# Interface mutations in a minibinder against CD276

The target was CD276 antigen: MSYITSRIRLQQSRDSHAPPPLISPASSPPAAKEVRVPEQPVVALYGSDAVLNCTFGDGRAFNLSELSVFWQLTDTKRSVHAFWRRRDQLADQAARFANRTALSAAGLGAGDASLLLRRVVVADEGSYTCFVRVRDYGSAALLLQVAGE

The starting binder was: MEEELKKEEEELIERIKELLKELRGYDSQAYSMMKGRFEASQRGRKEIKDPEERVEALEFIKDYLEEMLEDAKKQ

This is the structural model for those sequences.
């Protein structure tokens, strides 16, 4: 289970009225934000589009410039889609995914890093890992199955 | 031009190795993740014939490592 931690690295007390900041005690490591994927396999028909669901965060706002999202094949660690510095970063994308992947720009700001994979083929079947970072790393992997109908 | 890009590719690979070594001292989990990603990228690049594409892919890995290292040093 993985997730992001927004603003926690700033260590400011929201109730800091008087004291100097500080060193606010994080009573433990900053609360890690969860990255969530379906427990059941995502099933897609051959030739159709698949949505590989991945959500993150606890509903708090964060700065999109601090976000990175990486989708990779779990077994080979090859890049399926990457986003950081407020842009898709596809130079290291595995060639078989070229022009078949997208993230929702509106969704990223709301904690939705789901990947659209267009026109799935049998070779796409497998385990995919969603990595999300705002301050700390979070990741989760899901299974895509492709059906013949 | 091809010779220059080939040299740039080699320099980027060495720079990435240096960044990985440094990152290991700050954040071993990030190091393991990025080492695996770099190795997978190297396998994929063996099939790329265009040296500009190879350099571009390496530049993204280098830039992301630099950002991760910068963040790790702020902690």
């Amino acid at each position: 289970m993985s997730y992001i931690t927004s603003r926690i690295r700033l260590q400011q007390s929201r109730d800091s009225h008087a004291p100097p900041p500080l060193i606010s005690p994080a009573s433990s490591p900053p609360a890690a934000k969860e990255v969530r994927v379906p427990e059941q396999p995502v099933v897609a028909l051959y030739g159709s589009d698949a949505v590989l669901n991945c959500t993150f965060g606890d509903g708090r706002a964060f700065n999109l410039s601090e976000l990175s999202v990486f989708w990779q094949l779990t077994d080979t660690k090859r890049s399926v889609h990457a986003f950081w510095r407020r842009r898709d970063q596809l130079a290291d994308q595995a060639a078989r995914f070229a022009n078949r992947t997208a993230l929702s720009a509106a969704g990223l700001g709301a904690g939705d890093a789901s990947l659209l994979l267009r026109r799935v083929v049998v070779a796409d079947e497998g385990s995919y890992t969603c990595f999300v970072r705002v301050r700390d790393y979070g990741s989760a992997a899901l299974l895509l199955q492709v059906a013949g109908e | 031009m091809e010779e220059e890009l080939k040299k740039e590719e080699e320099e980027l690979i060495e720079r990435i190795k240096e960044l990985l070594k440094e990152l290991r001292g700050y954040d071993s989990q990030a190091y393991s993740m990025m080492k695996g990603r770099f190795e997978a990228s190297q396998r994929g690049r063996k099939e790329i014939k265009d040296p500009e594409e190879r350099v571009e892919a390496l530049e993204f890995i280098k830039d992301y490592l630099e950002e991760m290292l910068e963040d790790a040093k702020k902690q």

All structures and effects on binding reported here came from computational prediction, and none was measured in a laboratory.

## The aromatic face and the loop from T76 to S79

The first mutant carried Y64→K in binder helix 3, where the tyrosine had hydrogen-bonded to target S68 and Y137 and rested against S68, F70 and W84. Predicted affinity fell sharply relative to the starting design, which remained the baseline. The lysine mutant could not be placed reliably on the target. A flexible, charged chain was probably a poor substitute for a ring among aromatic neighbors.

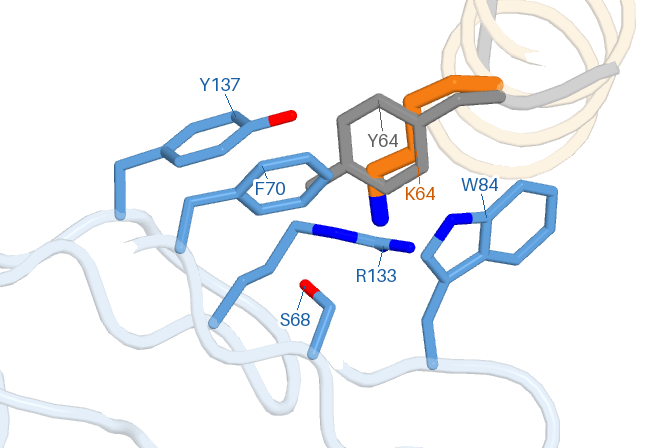
Binder Y64→K is laid onto the earlier design's pose, with the old side chain in gray, the new one in orange and target S68, F70, W84, R133 and Y137 in blue. The close-ups each come from a single predicted structure, whose polar contacts are dashed; the description keeps to bonds found in a majority of the models.

In helix 2, A40→Q replaced a binder alanine that lay against target loop residues K77 and R78. The calculation strongly disfavored this mutant. No dependable bound arrangement emerged, suggesting that the helix ran too close to the loop to accommodate glutamine.

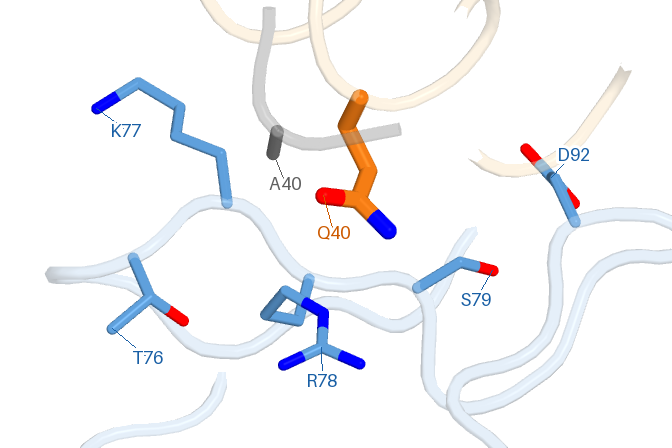
Binder A40→Q is shown with target T76, K77, R78, S79 and D92.

A40→E put a negative charge at the same position, where alanine had touched the positively charged K77 and R78 of the target. The mutant was a far poorer predicted binder, and its position on the target was uncertain. Any attraction between opposite charges was apparently outweighed by the cost of fitting a larger polar group there.

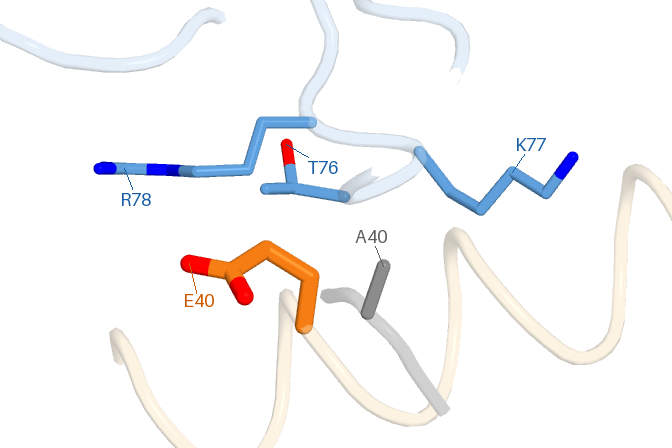
Binder A40→E appears beside target T76, K77 and R78.

D63→Y exchanged a helix 3 aspartate, which had leaned on target W84, for an aromatic residue. It underperformed in silico by a wide margin and yielded no trustworthy model of the complex. Tyrosine can stack with tryptophan, but here the added bulk, or the loss of negative charge near target R85, may have mattered more.

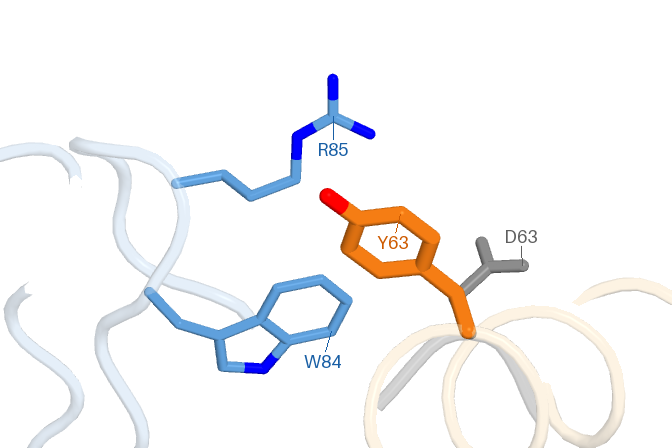
Binder D63→Y is shown with target W84 and R85.

R37→I removed a helix 2 arginine that had lain against target F70 and hydrogen-bonded to Q72. Predicted affinity fell, and the binding geometry was left unresolved. The isoleucine side chain offers nonpolar surface but cannot donate a hydrogen bond, so loss of the link to Q72 was a plausible cause.

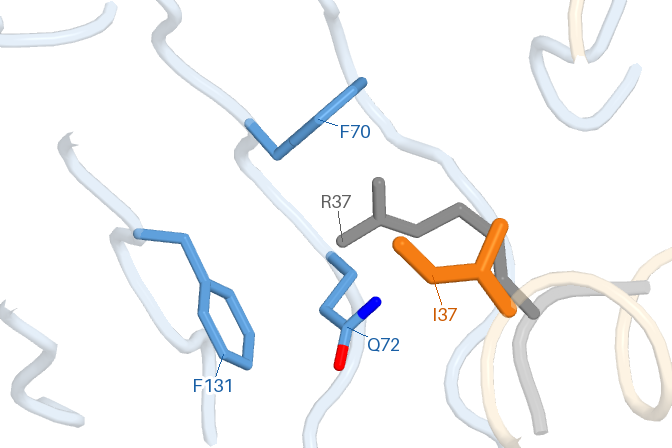
Binder R37→I is drawn with target F70, Q72 and F131.

A40→D placed a shorter acid than glutamate at the binder alanine facing target K77 and R78. The mutation was predicted to destabilize the complex severely, and no well-defined pose was obtained. Taken together, the glutamine, glutamate and aspartate results suggested a tight site that suited a small nonpolar side chain.

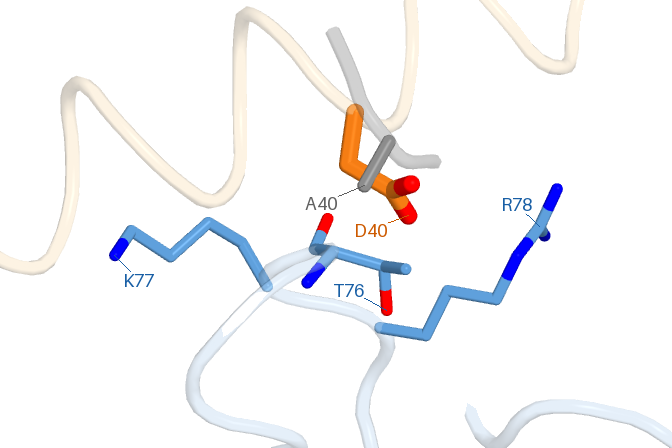
Binder A40→D is shown next to target T76, K77 and R78.

Y64→L substituted an aliphatic side chain for the binder tyrosine that contacted target S68, F70, W84 and Y137. This mutant was a poorer predicted binder than the baseline, although the loss was smaller than with lysine. Its contacts could not be assigned with confidence. Leucine may have suited the nonpolar surroundings better than lysine did, while still lacking the flat ring and hydroxyl of tyrosine.

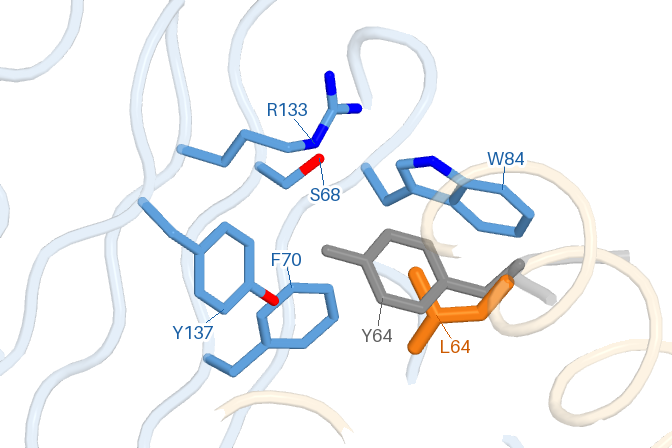
Binder Y64→L appears among target S68, F70, W84, R133 and Y137.

## The strands around Y137 and the flanking loops

M68→W changed a helix 3 methionine whose target partner had been Y137. Predicted affinity rose sharply, and this mutant became the baseline. The tryptophan kept the contact with Y137 and also reached target F131 and R133. Its broad, rigid indole probably covered this strand surface more fully than methionine could, since such a ring sits well against both aromatic and arginine side chains.

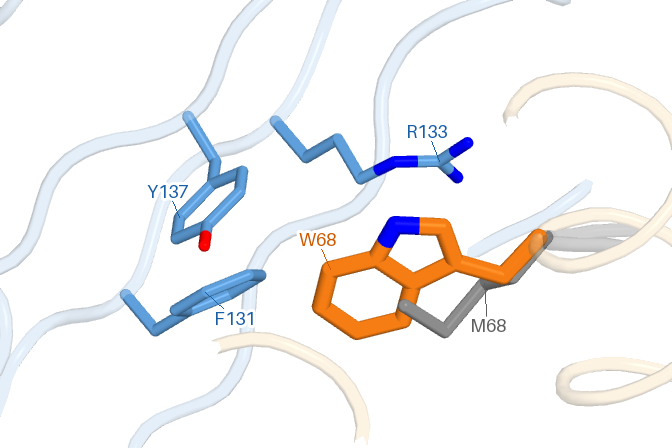
Binder M68→W is shown with target F131, R133 and Y137.

With W68 retained, S41→H replaced a helix 2 serine that had hydrogen-bonded to target D92. The mutant was heavily disfavored by the calculation. Histidine made no persistent contact with the target, although binder R37 gained a hydrogen bond to S79 and a salt bridge with D92. These additions evidently did not compensate, perhaps because the small serine hydroxyl fitted against D92 in a way the larger ring could not.

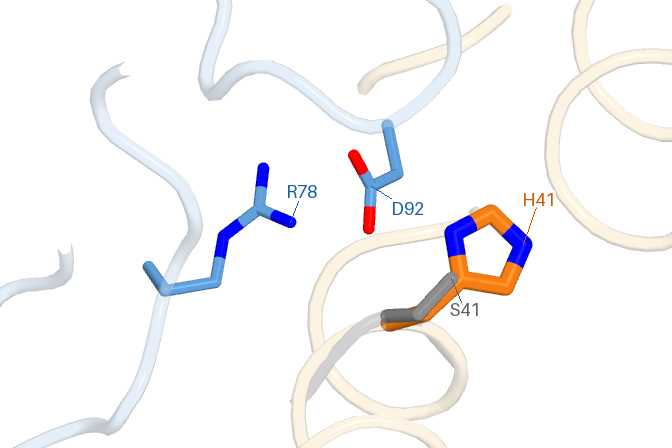
Binder S41→H is drawn beside target R78 and D92.

A40→E was then made in the W68 baseline, where the alanine still sat against target K77 and R78. Predicted affinity again fell steeply, with no reliable placement of the binder. The more extensive packing at binder position 68 apparently did nothing to relieve the restriction at position 40.

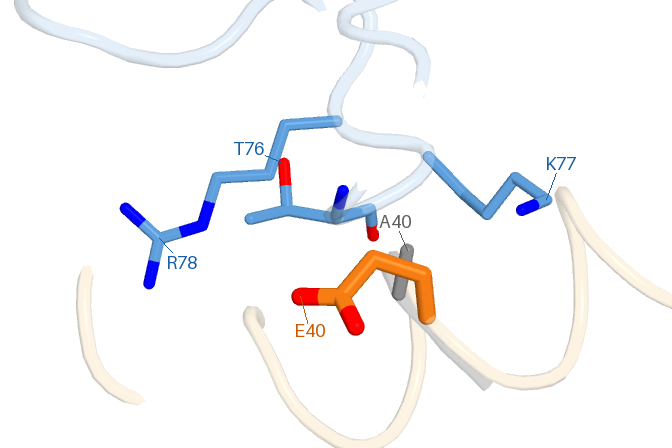
Binder A40→E is shown with target T76, K77 and R78.

Q29→I altered a helix 2 glutamine that hydrogen-bonded to target Y137 in this baseline. The result was a much poorer predicted binder, for which the bound structure was uncertain. Isoleucine lacks the amide of glutamine, and loss of the polar contact may have outweighed any packing it could offer the tyrosine ring.

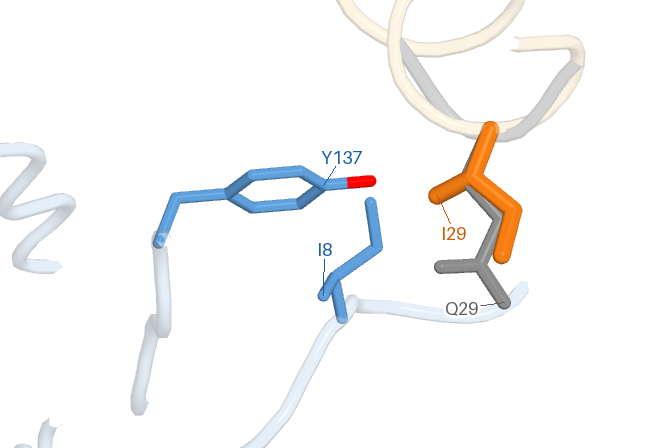
Binder Q29→I is laid onto the earlier design's pose, with target I8 and Y137.

## The surface around F70, Q72 and W84

D63→L introduced a nonpolar residue of similar shape in place of the binder aspartate touching target W84. It underperformed markedly in silico. Leucine still touched W84, and binder E56 gained a contact with target A91, so the contacts did not explain the loss. Both leucine and tyrosine removed a negative charge near target R85, which left electrostatics as a possible shared cause.

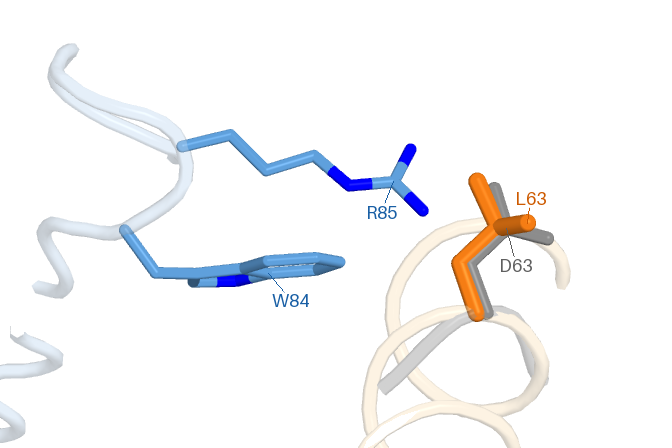
Binder D63→L appears with target W84 and R85.

R37→I was repeated in the W68 baseline, where the arginine contacted target F70 and hydrogen-bonded to Q72. It was predicted to destabilize the complex greatly. This time the contacts could be read: isoleucine stayed against F70, but the bond to Q72 was gone. Nonpolar contact alone therefore seemed insufficient at this position.

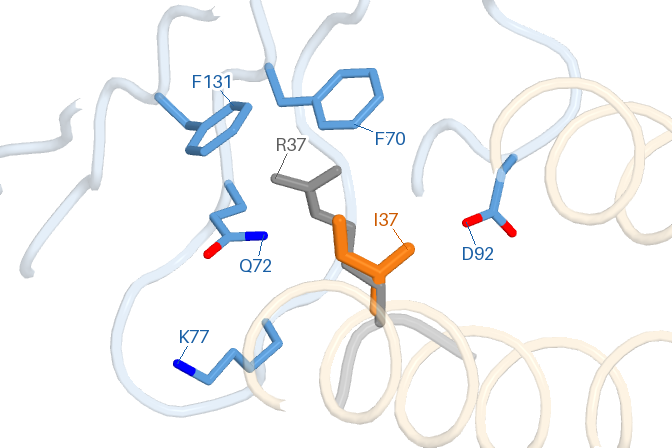
Binder R37→I is shown among target F70, Q72, K77, D92 and F131.

R37→K exchanged the same arginine, the partner of target F70 and Q72, for another positively charged residue. The calculation strongly disfavored lysine and did not settle on a convincing complex. Together with the isoleucine results, this pointed to a need for the guanidinium group, which reaches farther than the lysine amine and donates hydrogen bonds from a flat surface.

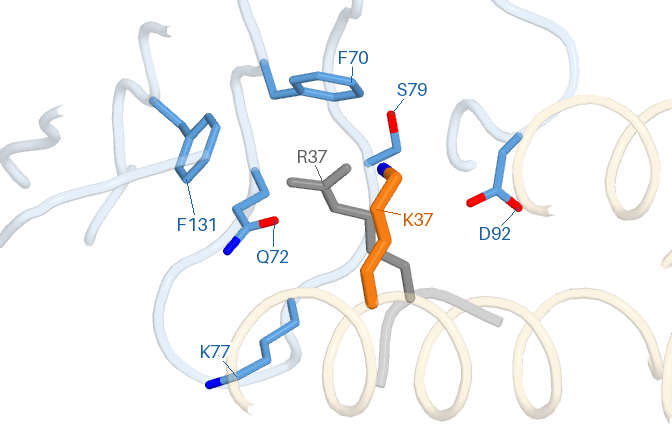
Binder R37→K is drawn with target F70, Q72, K77, S79, D92 and F131.

Y64→M replaced the binder tyrosine, which in this baseline hydrogen-bonded to target S68 and lay against S68, F70 and W84. Predicted affinity fell by a large margin, and the mutant had no clearly defined binding mode. Lysine, leucine and methionine all lack an aromatic ring and a hydroxyl, so either feature, or both, could have accounted for the preference for tyrosine.

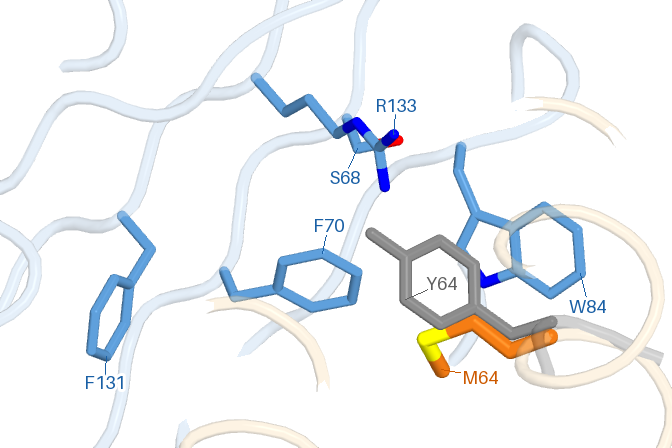
Binder Y64→M is shown with target S68, F70, W84, F131 and R133.

## The loop around A91 and the adjoining strands

E53→R reversed the charge of a helix 3 residue that had made no consistent contact with the target. The mutant outperformed the baseline in silico and replaced it, carrying both R53 and W68 forward. The arginine lay against target A91 and hydrogen-bonded to its backbone. Elsewhere, binder M33 traded its contact with Y137 for one with F70, R37 gained a hydrogen bond to S79, and A57 came against A91. The long hydrogen-bond donor may have helped seat the helix on this loop, and removing a negative charge in the vicinity of target D92 may also have contributed.

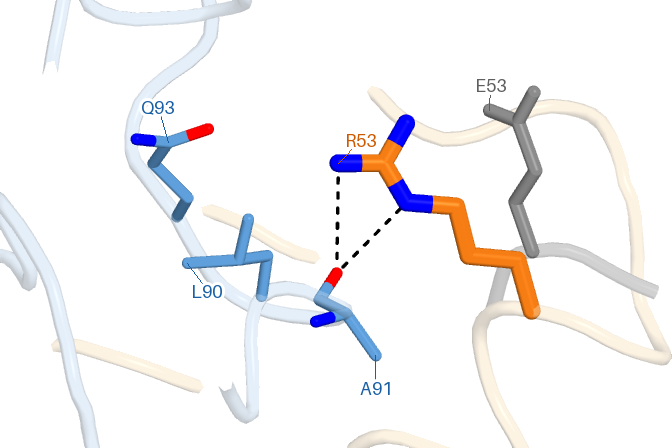
Binder E53→R appears beside target L90, A91 and Q93.

F60→V was made at a helix 3 phenylalanine that spanned target F70, W84 and Q89. This mutant was a far poorer predicted binder. Valine touched only A91, while binder M33 returned from F70 to Y137, R37 lost its bond to S79, and A57 lost contact with A91. The short side chain probably left a gap against the aromatic face and allowed both helices to shift.

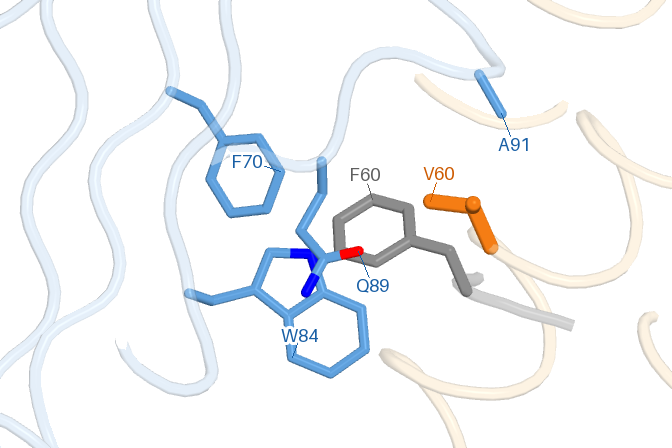
Binder F60→V is shown with target F70, W84, Q89 and A91.

M33→F changed a helix 2 methionine that rested on target F70 and F131 in the baseline carrying R53 and W68. The mutation was favored by the calculation and was kept. Phenylalanine preserved those contacts and also reached target Q72. A rigid ring likely filled the space beside the target's phenylalanines better than the flexible methionine had.

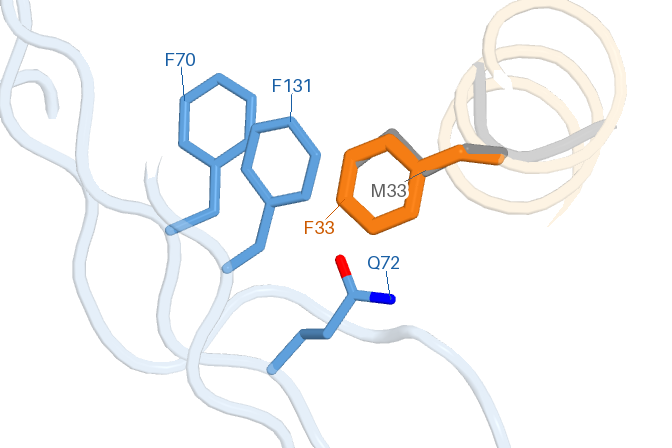
Binder M33→F is drawn with target F70, Q72 and F131.

## The interface as a whole

The best design combined M33→F, E53→R and M68→W and was a far better predicted binder than the starting design. Its sequence was: MEEELKKEEEELIERIKELLKELRGYDSQAYSFMKGRFEASQRGRKEIKDPERRVEALEFIKDYLEEWLEDAKKQ

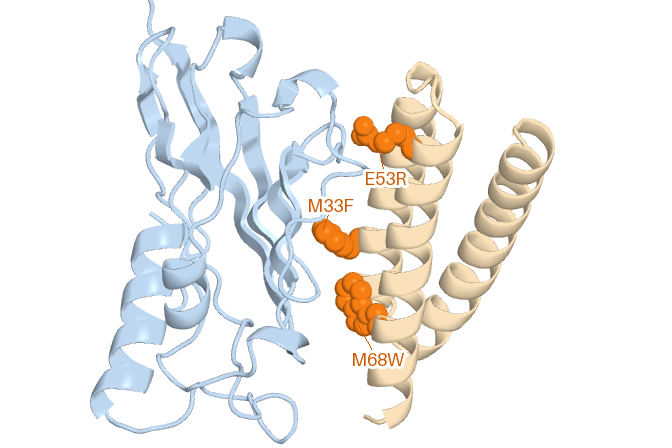
The whole final complex is shown with the target in pale blue, the binder in pale orange and the side chains that differ from the start as orange spheres.

The interface of this design was modelled with confidence, and at its center the predictions favored large aromatic side chains. Binder F33 covered target F70, Q72 and F131; F60 met F70, W84 and Q89; and W68 lay on F131, R133 and Y137. Binder Y64 packed against S68, F70 and W84 and hydrogen-bonded to S68 and R133. Replacing methionine with an aromatic residue raised predicted affinity at positions 33 and 68, whereas every tested removal of a ring at 60 or 64 lowered it.

Around this core, the predictions favored specific polar residues on the binder: arginine at 37 for target Q72, serine at 41 for D92, glutamine at 29 beside Y137 and aspartate at 63 beside W84. Arginine was preferred to glutamate at 53, although its contact with A91 was not among those of the final model. That model also held salt bridges from binder E67 to target R85 and from D71 to R133, and hydrogen bonds from binder R43 to the T76 backbone and from D27 and the A30 backbone to Y137. None of these was tested by mutation.

Overall, the predictions favored a binder with aromatic residues at 33, 60, 64 and 68, well-matched hydrogen-bonding side chains at 37 and 41, and a small alanine at 40 against target K77 and R78. They argued against larger polar residues at 40, even with complementary charge, and against histidine at 41, lysine at 37, and hydrophobic replacements at 29, 37 or 63.